A miniprotein binder for a YkgJ family protein, edit by edit

A phenylalanine on a strand of the target lay among other aromatic side chains, in a site that also held several acidic ones. The target was a YkgJ family cysteine cluster protein from Methanocorpusculaceae, and the binder was a helical miniprotein of 72 residues. Every structure and every effect on binding described here was computed, not measured.

Target sequence: MELEIQILNAEFACRCCGECCSGNDNEVMVSPDEIDLLCEATNLTLDQIAEPYPEWINDQGATFTFGRVLRRGEDGNCMFLKNNRCTVYEHRPHICRTYPFMLDGDRLLVFECSGCKSGEPTPDAELIARDLLARREAEDKEFLLTKEQYQKHSMVMGSTIIFDSRGAHQHK

Starting binder sequence: MRKRILRLADKLGIEKEEHREAMVAGVTLAIKNGTSLSHAVKYSSSAELFGAFLNDEQMEIVNKFIKEAQNE

The predicted pose of the binder on its target:
Amino acid sequence: MELEIQILNAEFACRCCGECCSGNDNEVMVSPDEIDLLCEATNLTLDQIAEPYPEWINDQGATFTFGRVLRRGEDGNCMFLKNNRCTVYEHRPHICRTYPFMLDGDRLLVFECSGCKSGEPTPDAELIARDLLARREAEDKEFLLTKEQYQKHSMVMGSTIIFDSRGAHQHK
Amino acid sequence: MRKRILRLADKLGIEKEEHREAMVAGVTLAIKNGTSLSHAVKYSSSAELFGAFLNDEQMEIVNKFIKEAQNE
């Protein structure tokens, strides 16, 4: 079944409720390119908007993680959520642009949200499909480049490292 | 489920403890979330570490294991 048709049949309608940006379970992985866009749009620094992915691995005497997540505000919600609206809407990371949809390979998955099963075909399904394909391409590229950085890096005992598509970055 | 995943690790020749623990964590997460390992590597450092050292054949074996576990 064509991706656009599957999206239409999800009957999703945005309710502007802020569900995608609220709650402790909504970690947003961000690539270096996405961080650059957000920094440029907000005049904030990397350290002000993102932090290392919180799962740390110990191997060969080093501690490391892969990638970064957006920081959360004091209320535990996305730092850019204000009045149930995203303050960086035009610069949203891929995962935020495609919510509640994602692709696992060619398989469409849909997160449960209050906007699903609205009873009407999903508006803009062609645009959503295009964004999902662009997201998959960007995420696949990020993974492959990060893997290369990890594989070529010589671990130094006692180091703390963040790997992403741009390299092995010393933390602290 | 850990025991089943570790038996798969044995079958694949994964001996290093750090890689075996990453496999348990990453595969468990993929089963819980209803996704493949190929998806999990984008959103979990354990899955990413584990996936980084698999060849294509090994990846397919792990994805099959995950799919079978999800259908139980």
């Amino acid at each position: 079944m064509e991706l656009e048709i599957q999206i239409l049949n999800a009957e999703f309608a945005c309710r502007c409720c802020g569900e995608c940006c609220s709650g402790n379970d909504n970690e947003v992985m961000v690539s270096p390119d996405e961080i650059d866009l957000l920094c440029e749009a907000t005049n904030l620094t990397l350290d002000q908007i993102a932090e290392p992915y919180p799962e740390w691995i110990n191997d060969q005497g080093a501690t490391f993680t892969f990638g970064r997540v957006l920081r959360r505000g004091e209320d535990g919600n996305c730092m850019f959520l204000k009045n149930n609206r995203c303050t960086v809407y035009e610069h949203r990371p891929h995962i935020c642009r495609t919510y509640p949809f994602m692709l696992d390979g060619d398989r469409l998955l849909v997160f449960e949200c209050s906007g699903c099963k609205s009873g009407e075909p999903t508006p803009d399904a062609e645009l959503i499909a295009r964004d999902l394909l662009a997201r998959r391409e960007a995420e696949d590229k990020e993974f492959l480049l990060t893997k290369e950085q990890y594989q070529k890096h010589s671990m130094v005992m006692g180091s703390t490292i963040i790997f992403d598509s741009r390299g092995a970055h010393q933390h602290k | 489920m850990r025991k089943r995943i570790l038996r798969l690790a044995d079958k694949l020749g994964i001996e290093k403890e750090e890689h075996r623990e990453a496999m348990v964590a990453g595969v468990t997460l993929a089963i819980k979330n209803g996704t493949s390992l190929s998806h999990a590597v984008k959103y979990s450092s354990s899955a990413e570490l584990f996936g980084a050292f698999l060849n294509d054949e090994q990846m397919e074996i792990v994805n099959k294991f995950i799919k079978e576990a999800q259908n139980e």

Each step edited the parent sequence, meaning the best binder up to that point.

Step 1 made H39Q, S45N and L49Y. In binder helix 3, His39 lay against the target's Met102 and Asp104. In helix 4, Ser45 met the target's Tyr53, Glu55, Thr65 and Phe66, and Leu49 its Ile57, Phe64 and Tyr150. Once these edits were made, the predicted interaction was strengthened, and all three were kept. Tyr49 retained the leucine's partners, reached target Phe66 and hydrogen bonded to target Asp59. Gln39 gained nothing, and Asn45 lost contacts. A ring with a polar tip plausibly suited this greasy patch and its acidic rim, though the tyrosine was not tested alone.

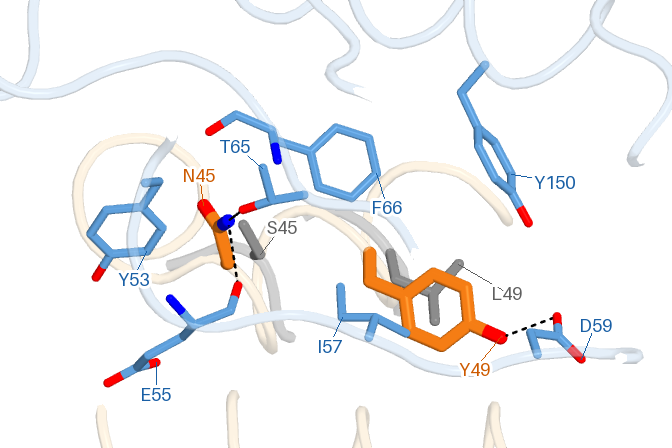
S45N and L49Y near target Asp59, Phe66 and Tyr150, with old side chains gray, new ones orange and target residues blue. Here and below, any dashes link polar atoms that lie close in one sampled model; the description keeps to bonds found in a majority of the models.

Step 2 made T35H, Y49R and A52D. The binder's Thr35 grazed the target around Asp104, Tyr49 occupied the aromatic patch, and Ala52 touched target Tyr150 and Gln151. The predicted affinity trailed far behind that of the parent sequence. The variant could not be placed reliably, so its contacts were unknown. Putting charges on a largely nonpolar face may have been costly.

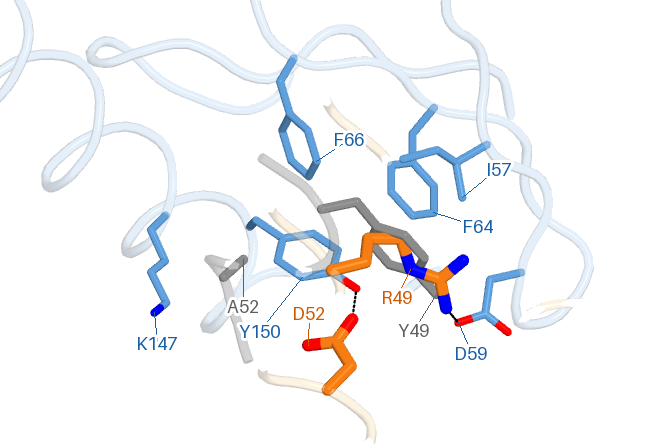
Y49R and A52D, with target Ile57, Phe64, Phe66 and Tyr150.

Step 3 made Q39Y and E48A. Binder Gln39 rested on target Met102 and Asp104, and Glu48, in helix 4, on target Phe66 and Phe143. Versus the parent sequence, the variant was predicted to bind about equally well, and it was not kept. Tyr39 added target Leu103 while Ala48 lost Phe143, so the changes either cancelled or mattered little.

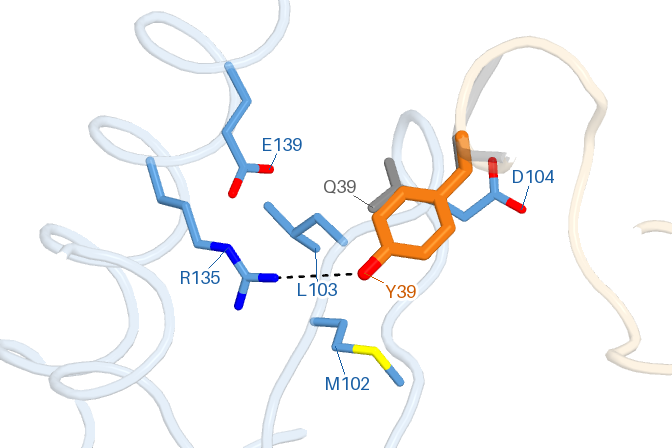
Q39Y beside target Met102, Leu103 and Asp104.

Step 4 made Q39F and N45S, replacing that same glutamine and an asparagine that touched target Tyr53, Thr65 and Phe66. According to the prediction, the pair made the binder better at holding the target, and it entered the parent sequence. Phe39 reached target Leu103, the restored Ser45 bonded to the backbone of Phe66, and nearby backbone hydrogen bonds to target Tyr53 and Glu55 returned. The small serine may have let the chains settle together, but its share could not be separated from the ring's.

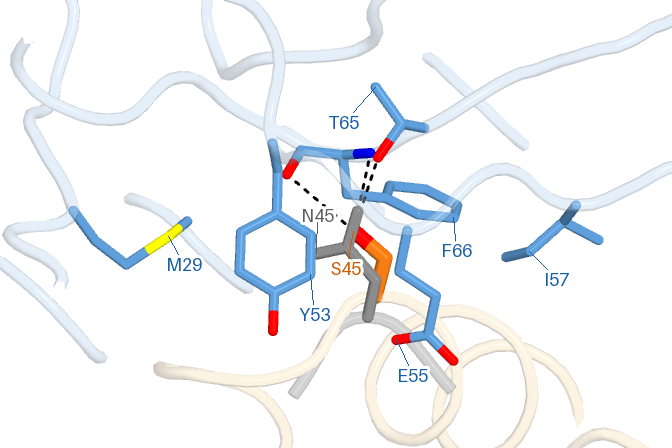
N45S among target Tyr53, Glu55, Thr65 and Phe66.

Step 5 made F39E and Y43I in helix 3. Phe39 covered target Met102 through Asp104, and Tyr43 made a backbone hydrogen bond to target Tyr53. Checked in silico, the pair looked like a downgrade. Ile43 kept that bond, but Glu39 lost Leu103 and sat near the target's Asp104 and Glu139. Repulsion between acids and reduced packing were the likely costs.

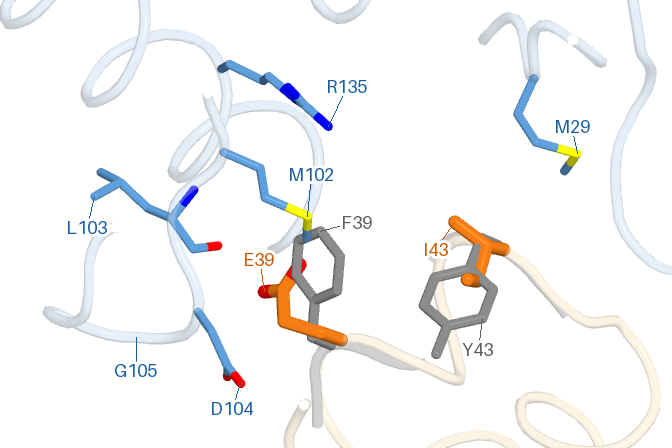
F39E and Y43I, with target Met29, Met102, Leu103 and Asp104.

Step 6 made H19N, V41L and A52I. His19, in binder helix 2, brushed target Asp59, Val41 leaned on target Phe143, and Ala52 had a backbone bond to target Gln151. With these edits made, the modelled interaction stayed about level, and the parent sequence stood. Asn19 had no stable partner, Leu41 still met Phe143, and Ile52 spread over the target's Phe66, Phe143, Lys147 and Tyr150. The contacts did not explain why the added packing brought no gain.

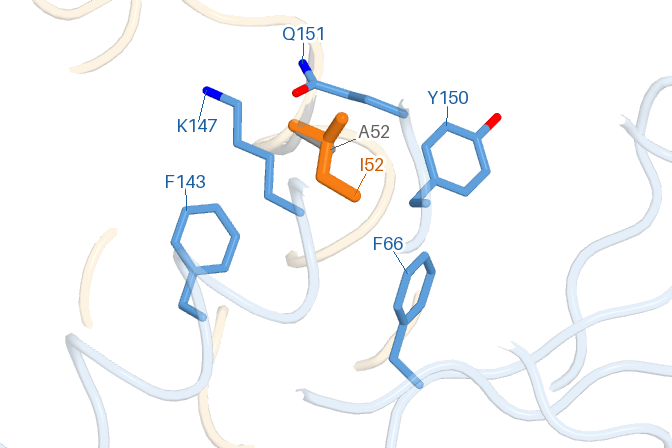
A52I among target Phe66, Phe143, Lys147 and Tyr150.

Step 7 made K16R and F53I. Lys16, in a binder loop, formed a salt bridge with target Asp59, and Phe53, in helix 4, lay against target Tyr150. The computed affinity exceeded that of the parent sequence, and both edits were carried forward. Arg16 kept the bridge, while Ile53 only skimmed Tyr150. Elsewhere, binder Ser45, Ala52 and Met59 gained packing against target Glu55, Lys147 and Phe143, respectively. The binder may have seated itself more snugly, through either edit or both.

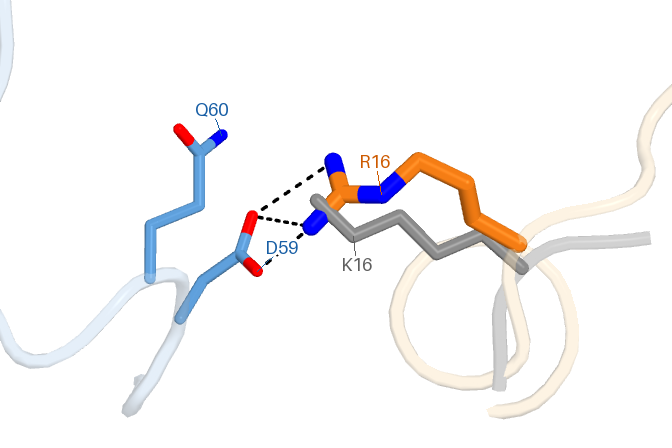
K16R beside target Asp59 and Gln60.

Step 8 made E48N and G51D in helix 4. Glu48 lay across target Phe66 and Phe143, and Gly51 just reached target Phe143 and Lys147. Versus the parent sequence, the variant was predicted to bind far worse. Asn48 kept both rings, and Asp51 met Phe143 and formed a salt bridge with Lys147. However, binder Ala52 and Leu54 lost their hold on that lysine, and Ser45 no longer nestled against Phe66. A side chain where glycine had left room may have displaced the helix.

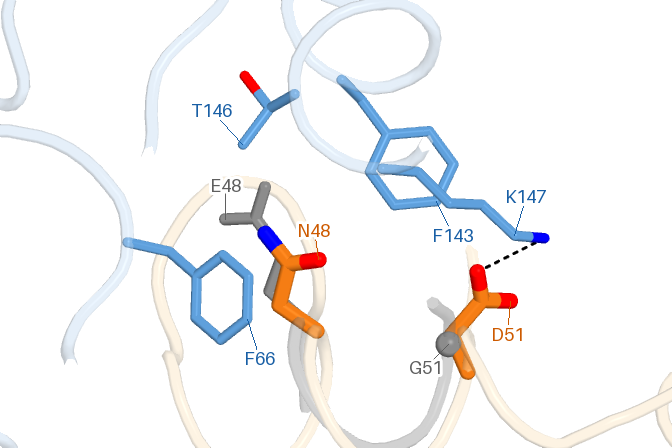
E48N and G51D, with target Phe66, Phe143 and Lys147.

Step 9 made R16S, E48A and A69V. Binder Arg16 paired with target Asp59, Glu48 touched the two phenylalanines, and Ala69, in helix 5, had no lasting target contact. According to the prediction, the binder became no better or worse at holding the target, and the edits were dropped. Ser16 lost the salt bridge, Ala48 lost Phe143, and Val69 remained unengaged. The bridge therefore seemed dispensable.

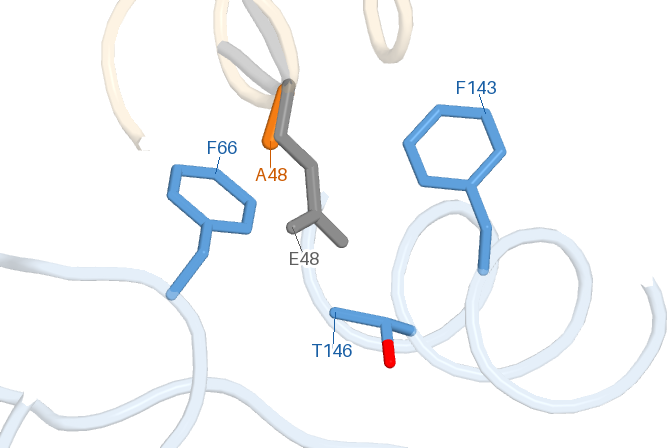
E48A near target Phe66, Phe143 and Thr146.

Step 10 made Y43G and E48A, at the tyrosine bonded to target Tyr53 and the glutamate spanning target Phe66 and Phe143. In silico this looked like a wash, leaving the parent sequence unchanged. Ala48 again touched only Phe66, and Gly43 preserved the bond to Tyr53. A backbone bond needs no side chain, which was probably why the ring could go.

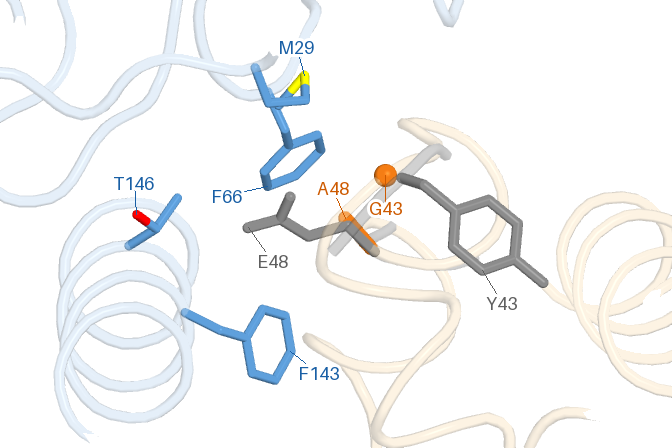
Y43G and E48A, with target Met29, Phe66 and Phe143.

Step 11 made S45T and S46N. Both binder serines hydrogen bonded to target Glu55, and Ser45 also to target Thr65 and the Phe66 backbone. Once the edits were made, the predicted interaction was roughly preserved, and neither was adopted. Thr45 kept the Thr65 bond, traded the backbone of Phe66 for that of Glu55, and reached target Ile57. Asn46 made only glancing contact. Threonine's hydroxyl apparently served much as serine's had.

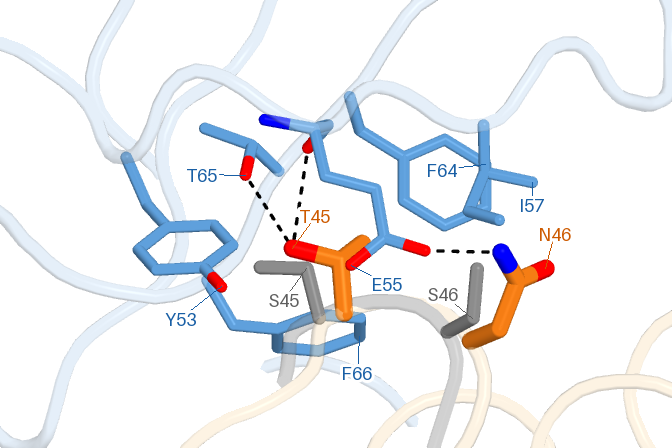
S45T and S46N among target Glu55, Ile57, Thr65 and Phe66.

Step 12 made S45Q and E48K. Binder Ser45 sat against target Tyr53, Glu55 and Phe66, and Glu48 against Phe66 and Phe143. The expected affinity about equalled that of the parent sequence, which was retained. Gln45 kept the hydrogen bonds to target Thr65 and Phe66, although binder Tyr43 and Ser46 lost theirs. Lys48 touched both rings, suggesting that the sign of the charge mattered little there.

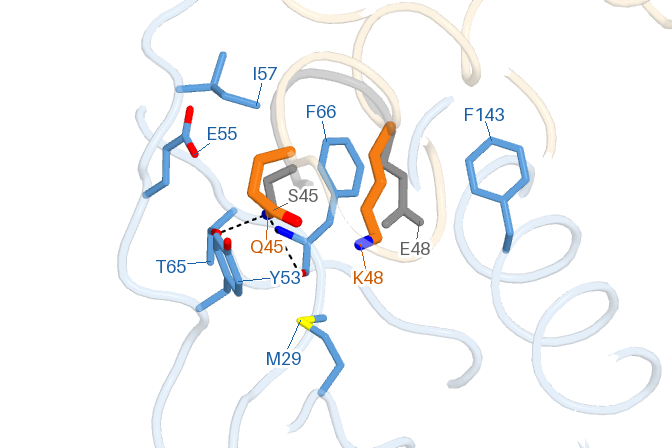
S45Q and E48K, with target Tyr53, Thr65, Phe66 and Phe143.

Step 13 made E18H and S45H. Glu18, in binder helix 2, lay against the similarly charged target Asp59, and Ser45 bonded to target Glu55, Thr65 and Phe66. Versus the parent sequence, modelled binding was worse. His18 removed the pairing of acids and bonded to the backbone of target Asn58. His45 reached target Met29 but lost Glu55 and Thr65, and binder Tyr43 and Ser46 lost their bonds too. A rigid ring may have fitted less readily than flexible glutamine.

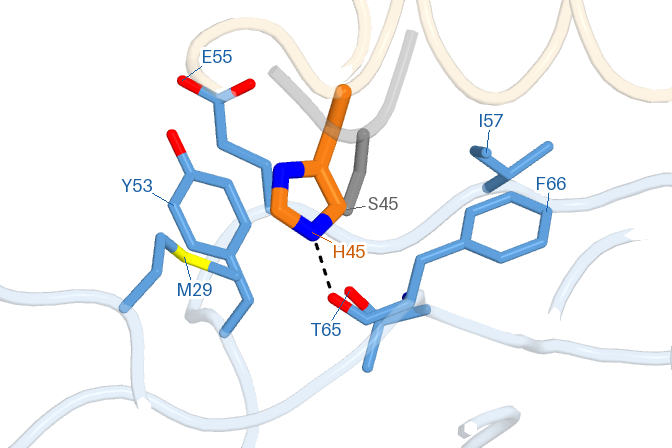
S45H among target Met29, Tyr53, Thr65 and Phe66.

Step 14 made H19Y and S44Y. Binder His19 lightly touched target Asp59, as the loop residue Ser44 did target Tyr53 and Glu55. According to the prediction, the edits made the binder worse at holding the target. Both tyrosines stayed at the margins, and binder Tyr43 even gained hydrogen bonds to target Arg135 and Glu139. These contacts left the decline unexplained.

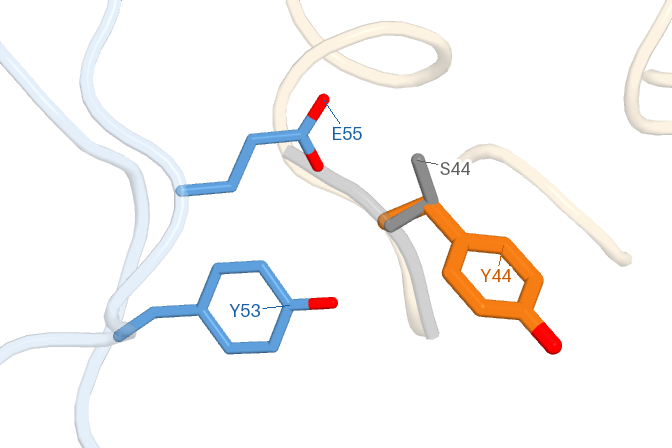
S44Y beside target Tyr53 and Glu55.

Step 15 made H19N, S46H and E48Y. Binder His19 bordered target Asp59, Ser46 bonded to target Glu55, and Glu48 rested on the two phenylalanines. Checked in silico, the set looked like a large downgrade. Asn19 remained peripheral, His46 kept a bond to Glu55 but lost the backbone one, and Tyr48 added target Thr146. Meanwhile, binder Ser45 and Tyr49 lost packing against Phe66 and Asp59, respectively. The added bulk may have levered helix 4 out of position.

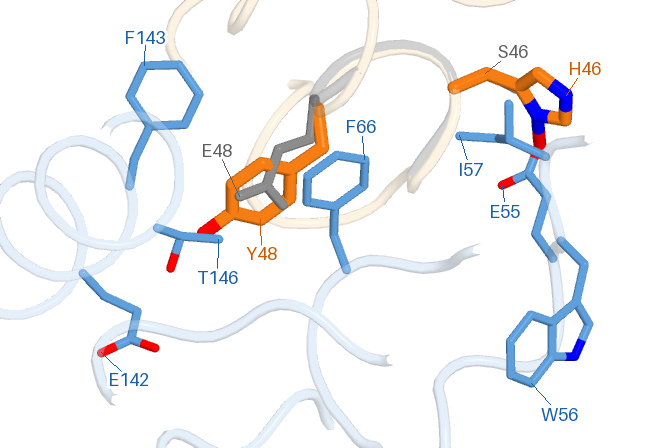
S46H and E48Y, with target Glu55, Phe66, Phe143 and Thr146.

Step 16 made G34E, K42R and S45F. Gly34, in a binder loop, had a backbone bond to target Arg107, Lys42 formed salt bridges with target Glu139 and Asp140, and Ser45 bonded to target Glu55, Thr65 and Phe66. Once these edits were made, the predicted interaction was undermined. Glu34 kept its bond, and Arg42 exchanged Asp140 for the backbone of target Leu103. Phe45 packed broadly but made no hydrogen bonds. Lost polar contacts at either 42 or 45 could have been responsible.

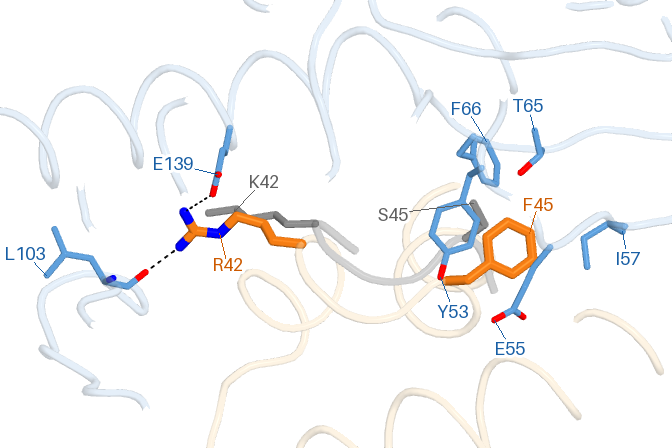
K42R and S45F, with target Thr65, Phe66, Leu103 and Glu139.

The best design overall was the parent sequence established in step 7. It differed from the start by K16R, H39F, L49Y and F53I, and it was predicted to bind far better, with a confidently modelled interface.

Final binder sequence: MRKRILRLADKLGIEREEHREAMVAGVTLAIKNGTSLSFAVKYSSSAEYFGAILNDEQMEIVNKFIKEAQNE

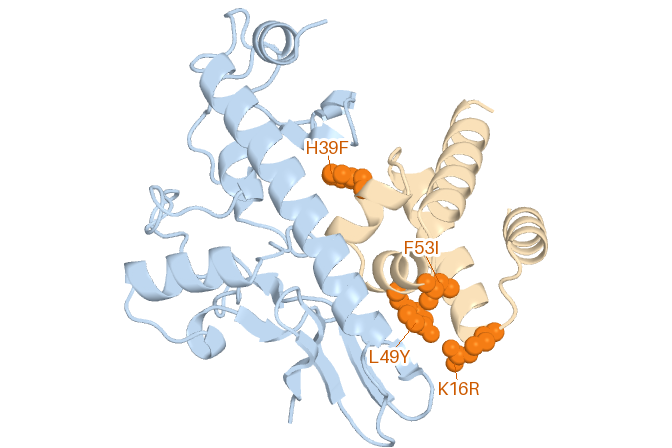
The final complex, with the target pale blue, the binder pale orange and side chains that differ from the start as orange spheres.

The predictions favored a binder whose helices 3 and 4 carried the interface, with tyrosine at 49 to span the target's aromatic patch and reach Asp59, and phenylalanine at 39 to cover target Met102 through Asp104. At binder position 45 they favored serine and tolerated threonine or glutamine, all of which bonded to both target Thr65 and the target backbone. The best design also kept Lys42 against the target's Glu139 and Asp140, left Gly51 small, and paired Arg16 with Ile53. Binder positions 16, 43 and 48 could accept small side chains at little apparent cost.

Because the edits came in groups, the cautions are inferences. The predictions disfavored variants with an acid at binder position 39 or 51, charges at 49 and 52, a ring at 45, or paired rings at 19 and 44 or at 46 and 48. They favored keeping helix 4 seated against target Phe66 over adding contacts around it.